# Tuning a nanobody against a Listeria metallo-endopeptidase

The target was an ImmA/IrrE family metallo-endopeptidase from Listeria monocytogenes, possibly a single domain of it. The site was largely helical, with adjoining loops, and mixed charged and hydrophobic side chains.

Target sequence: MEMSEYIQQQIKKLVNIHETRNPFIIAKEKRILVLKEDLGEVYGYYNRVNRIKMIHLNNRFPEERQLFTCAHELCHALIHHDENTPQLSKQTIVSEWKVEKEANYFATQLLIDESHLEHYIDTIDKIISFYGLPEEMKKYL

Starting nanobody: EVQLVESGGGLVQAGESLRLSCAASGSLSLIQAMGWYRQPPGKQREGVAAITSDGDTNYAESVKGRFAISKANAKNTVYLQMNSLRPEDTAVYYCKVDLRFDSYWGQGTQVTVSS

Numbering runs sequentially along each chain and follows no antibody scheme. All structures and binding effects were computed, and none was tested experimentally. Each mutant was built on and compared with the baseline, the best design up to that point.

## Arg100→Val

Swapping Arg100→Val in CDR3 made the nanobody far less likely to bind, by the model. Arginine had rested against target Leu67 and Tyr131 and hydrogen-bonded to the backbone of Leu111 and Tyr131. Valine, short and without a polar tip, kept only the Leu67 contact.

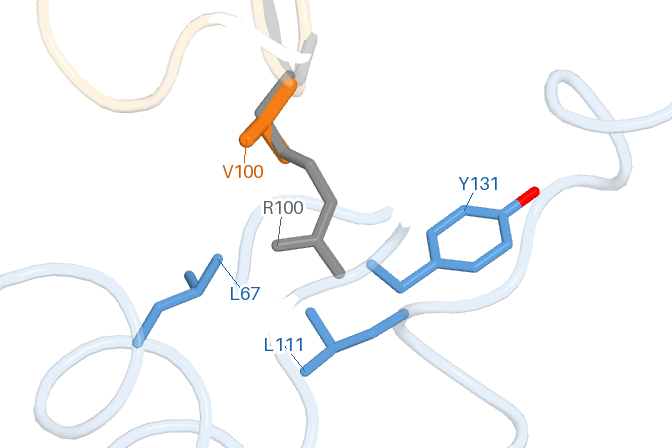
Arg100→Val, with the old side chain gray, the new one orange, and target Leu67, Leu111 and Tyr131 blue. Here and below, any dashes link polar atoms that lie close in one sampled model; a bond that most other predictions lack is treated as absent in the text.

## Phe101→Leu

The neighboring CDR3 swap, Phe101→Leu, ranked far worse. The phenyl ring had lain against target Arg21, Asn22 and Leu67. Leucine may cover that surface poorly, but the mutant could not be placed reliably.

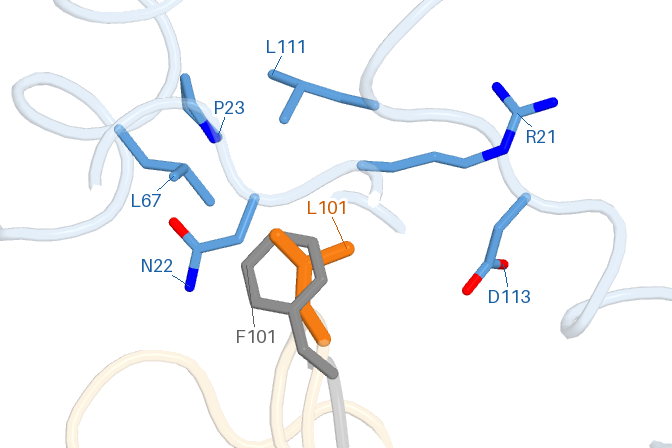
Phe101→Leu near target Arg21, Asn22 and Leu67.

## Leu30→Asn

In CDR1, Leu30→Asn ranked worse. Leucine had packed against target Glu63 and Glu64, whereas asparagine only grazed them. Glutamates have nonpolar stems, which probably suited leucine better than a small amide.

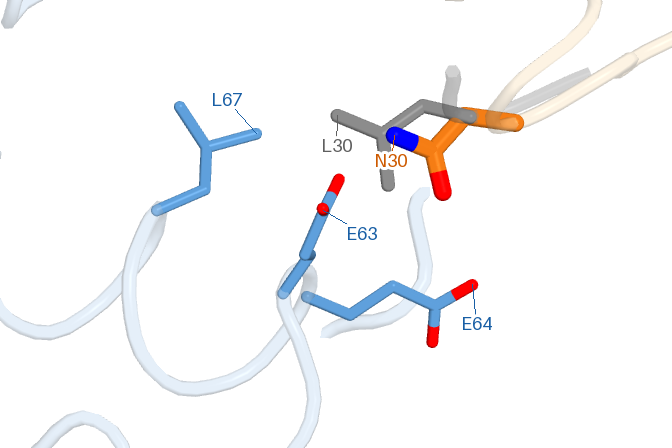
Leu30→Asn beside target Glu63, Glu64 and Leu67.

## Asp98→His

With Asp98→His in CDR3, the model judged binding less likely. Aspartate had hydrogen-bonded to target His119 while sitting near the like charge of Glu118. Histidine removed that repulsion but merely brushed target Ser115 and His119, apparently a poor exchange.

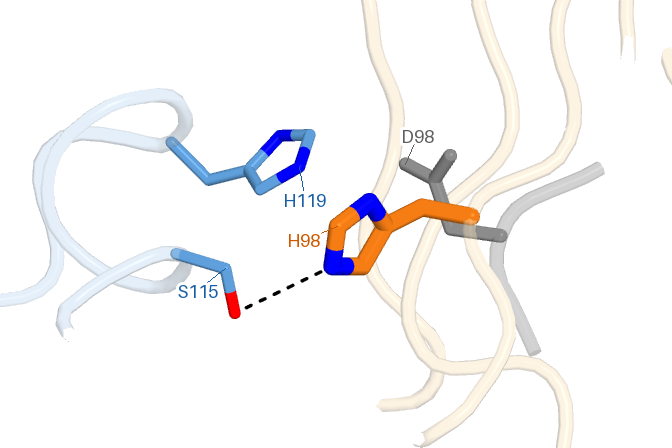
Asp98→His with target Ser115 and His119.

## Ser29→Lys/Ile31→Leu

The CDR1 pair Ser29→Lys/Ile31→Leu ranked better and became the baseline. Serine's hydrogen bond to target Glu63 gave way to a salt bridge and packing from lysine, although nanobody Asp98 lost its bond to target His119. Neither residue at position 31 touched the target steadily. The charge pair is a plausible explanation, but the swaps were not tested separately.

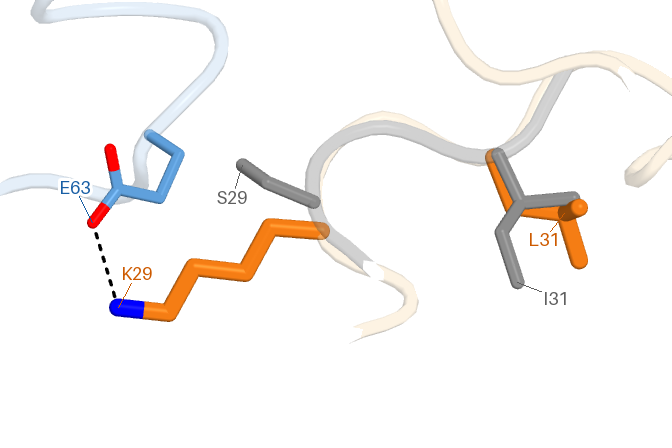
Ser29→Lys/Ile31→Leu with target Glu63.

## Asp56→Met

Asp56→Met in CDR2 left the ranking about the same and was not kept. Both side chains lay against target Ile121 and Lys126, but only aspartate formed a salt bridge with the lysine. Either that bridge was worth little or methionine's nonpolar surface made up for it.

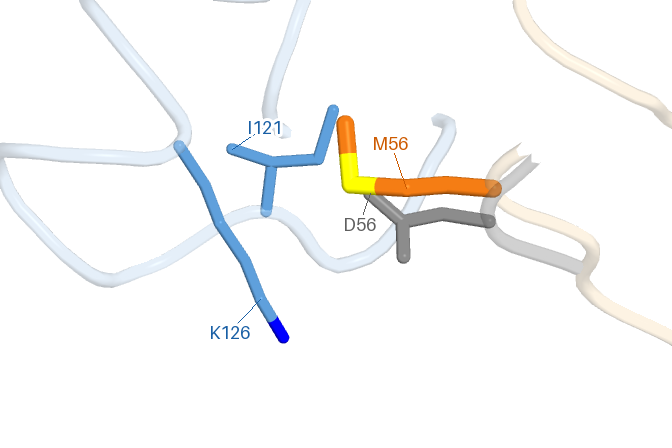
Asp56→Met beside target Ile121 and Lys126.

## Arg100→Gln

By the model, the CDR3 mutant Arg100→Gln was more likely to bind, and it became the baseline. In the preceding baseline, arginine had contacted target Leu111 and Tyr131 and formed a salt bridge with Asp113. Glutamine gave up that packing and bridge, kept the hydrogen bond to the Leu111 backbone, and settled against Leu67. Nanobody Thr52 also slipped off target His119. A smaller, neutral donor may fit more comfortably, though the contacts alone do not explain the gain.

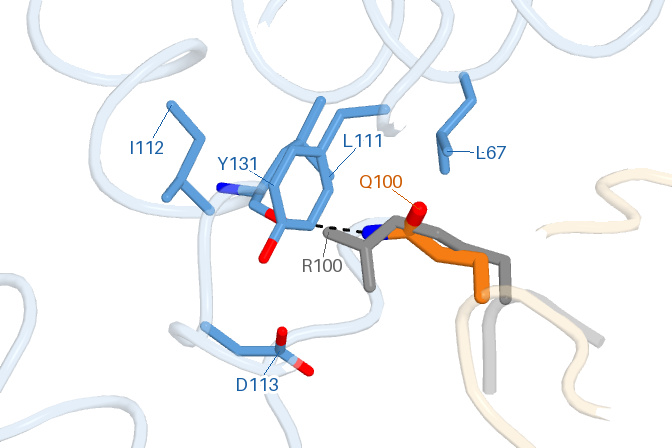
Arg100→Gln among target Leu67, Leu111, Asp113 and Tyr131.

## Leu30→Ile

Leu30→Ile in CDR1 ranked worse. Isoleucine met the same target residues, Glu63, Glu64 and Leu67, but nanobody Lys29 lost its salt bridge to Glu63. Branching closer to the backbone may have nudged the loop.

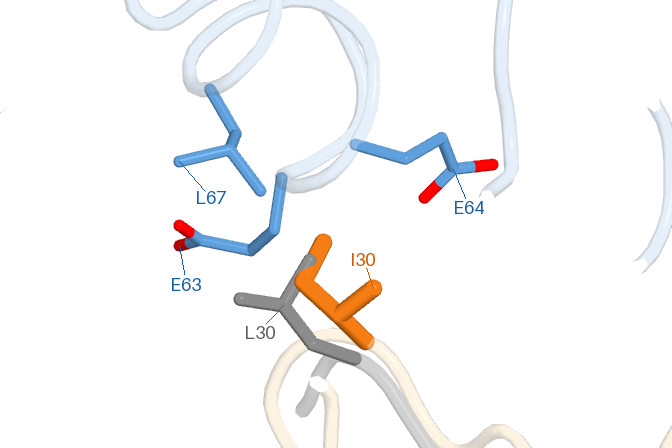
Leu30→Ile against target Glu63, Glu64 and Leu67.

## Phe101→Tyr

Adding a hydroxyl in CDR3 through Phe101→Tyr made binding less likely in the model. The ring still lay against target Arg21, Asn22 and Leu67, so the contacts offer no clear reason.

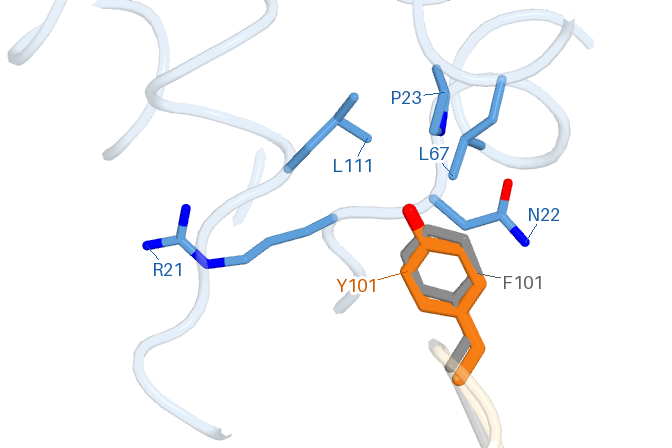
Phe101→Tyr near target Arg21, Asn22 and Leu67.

## Leu30→Arg

The CDR1 mutant Leu30→Arg ranked far worse. Despite its positive charge, arginine lost target Glu63 and Glu64 and retained only Leu67. Nanobody Phe101 gained contact with target Leu111, but nanobody Gln100 lost both its packing and its backbone hydrogen bond. The long side chain seems to have disturbed CDR3 where the two loops shared Leu67.

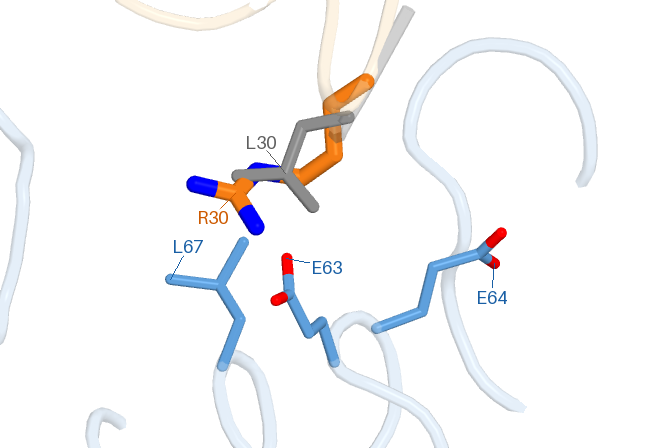
Leu30→Arg with target Glu63, Glu64 and Leu67.

## Phe101→Leu alongside Gln100

Repeated on the current baseline, Phe101→Leu again ranked far worse. Leucine reached target Asn22 and Leu67 but not Arg21, suggesting that the broader ring was needed to span the patch. Elsewhere, nanobody Gln100 picked up target Tyr131, and nanobody Asp56 lost target Ile121.

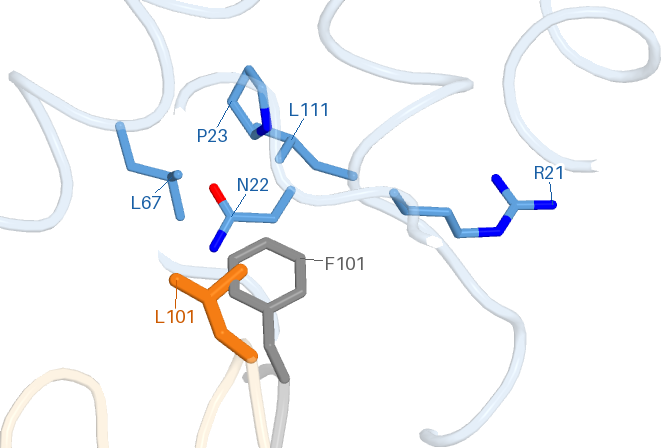
Phe101→Leu beside target Arg21, Asn22 and Leu67.

## Leu30→Arg/Gln32→Ile

Together, Leu30→Arg/Gln32→Ile in CDR1 left the nanobody far less likely to bind, by the model. Leucine had contacted target Glu63, Glu64 and Leu67, and glutamine target Phe130, but the mutant had no dependable placement. Arginine alone had already been damaging, so the effect of isoleucine remained unknown.

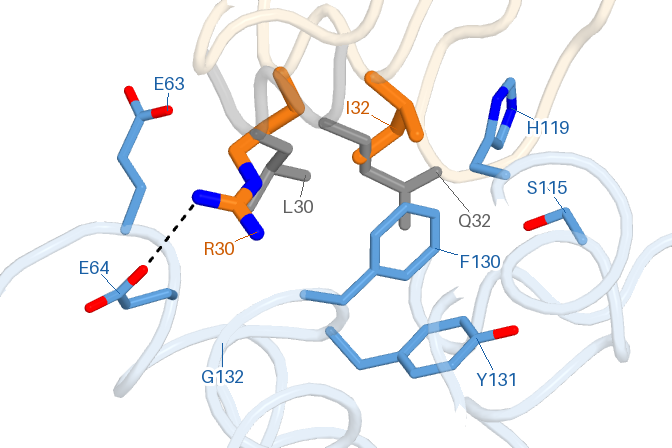
Leu30→Arg/Gln32→Ile with target Glu63, Glu64, Ser115 and Phe130.

## Lys29→His/Phe101→Asn

Lys29→His/Phe101→Asn, spanning CDR1 and CDR3, ranked far worse. It removed both the lysine paired with target Glu63 and the ring covering target Arg21, Asn22 and Leu67. The resulting complex was too uncertain to read, and either swap could have been responsible.

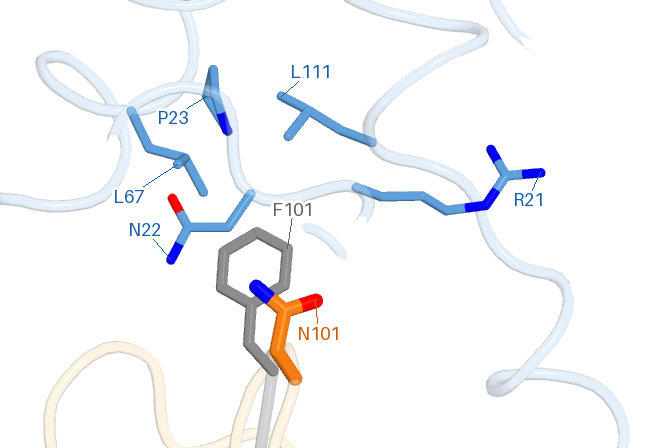
Phe101→Asn, with the mutant laid onto the earlier design's pose, near target Arg21, Asn22 and Leu67.

## Gln100→Tyr

The model found the CDR3 mutant Gln100→Tyr far less likely to bind. Tyrosine kept target Leu67 and added packing against Leu111 and Tyr131, but its hydrogen bond went to the backbone of Tyr131 instead of Leu111. Nanobody Asp56 also lost target Ile121. Valine had lacked the Leu111 bond too, so that bond may matter more than extra packing.

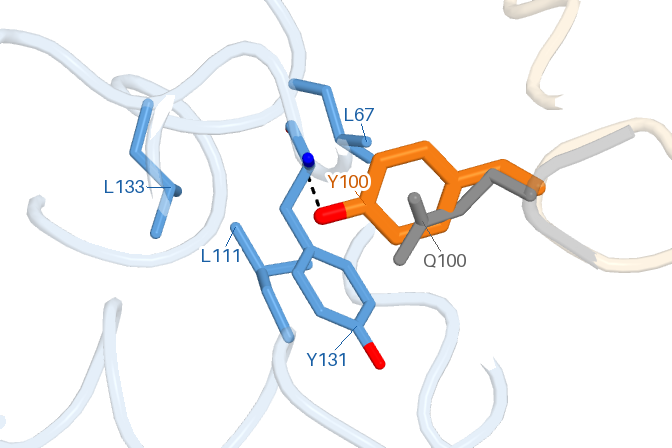
Gln100→Tyr among target Leu67, Leu111 and Tyr131.

## Asn58→Phe

In CDR2, Asn58→Phe ranked far worse. Asparagine had rested on target Tyr120, while the ring went to Ile121. Nanobody Asp56 came away from target Ile121 and Lys126, and nanobody Thr52 from target Phe130, as though the added bulk had displaced the loop.

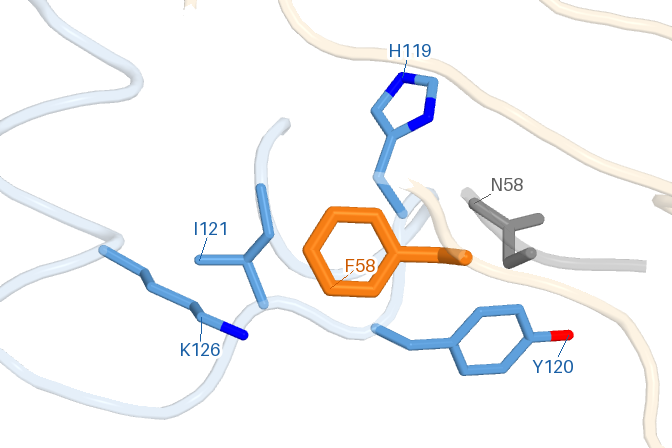
Asn58→Phe near target Tyr120, Ile121 and Lys126.

## Asn58→Leu

Asn58→Leu, at the same position, also ranked far worse. Leucine kept target Tyr120 and added His119, yet nanobody Asp56 again lost target Ile121. Both hydrophobic replacements thus unsettled a neighbor, suggesting a preference for a compact polar residue.

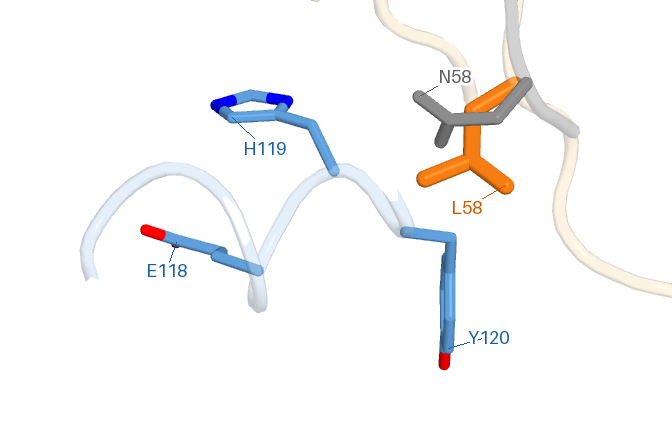
Asn58→Leu beside target Glu118, His119 and Tyr120.

## Ala50→Ser

Ala50→Ser in CDR2 ranked better and was kept. Alanine had scarcely reached target His119, and serine hydrogen-bonded to it. The hydroxyl probably gave the histidine a partner without crowding the loop.

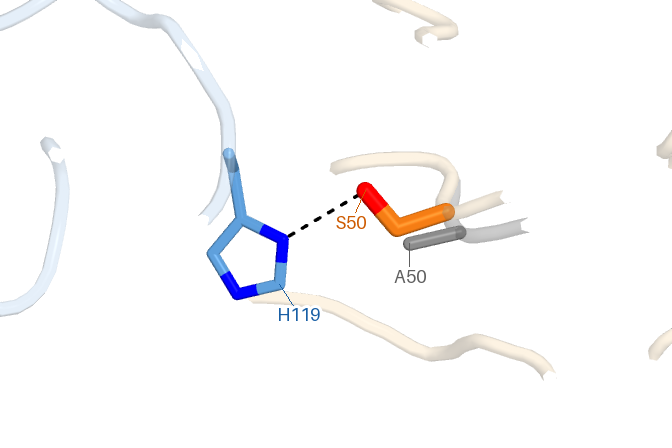
Ala50→Ser with target His119.

## Ser29→Lys/Ile31→Leu/Ala50→Ser/Arg100→Gln

The best design overall carried these four swaps. It ranked far better than the start, and its interface was predicted with confidence.

Final nanobody: EVQLVESGGGLVQAGESLRLSCAASGSLKLLQAMGWYRQPPGKQREGVASITSDGDTNYAESVKGRFAISKANAKNTVYLQMNSLRPEDTAVYYCKVDLQFDSYWGQGTQVTVSS

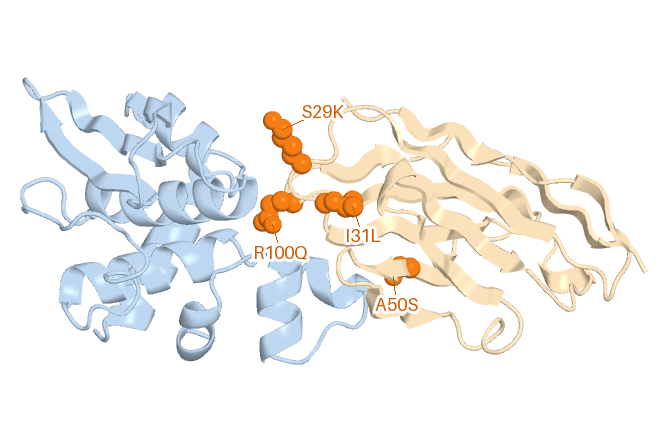
The whole final complex, with the target pale blue, the nanobody pale orange and the side chains changed from the start as orange spheres.

Around target Leu67, the predictions favored precise shapes: leucine at nanobody position 30, phenylalanine at 101, and at 100 a side chain able to hydrogen-bond to the target's Leu111 backbone, with glutamine the best tried. Nearby, they favored lysine at 29 facing target Glu63, though it arrived together with leucine at 31.

Around target His119, they favored small polar residues, namely nanobody Ser50, Asn58 and Asp98, each hydrogen-bonded to that residue in the final model, Asn58 through the histidine's backbone. Position 56 tolerated methionine in place of aspartate. Nanobody Tyr37 and Lys96 engaged target Glu118, and nanobody Gln32 and Thr52 lay against target Phe130, but their individual contributions were not tested.

The predictions argued against hydrophobic bulk at 58, histidine at 98, valine or tyrosine at 100, and even conservative swaps at 30 and 101. They gave no automatic reward for extra packing or for a positive charge near acidic residues, particularly when neighboring contacts were lost.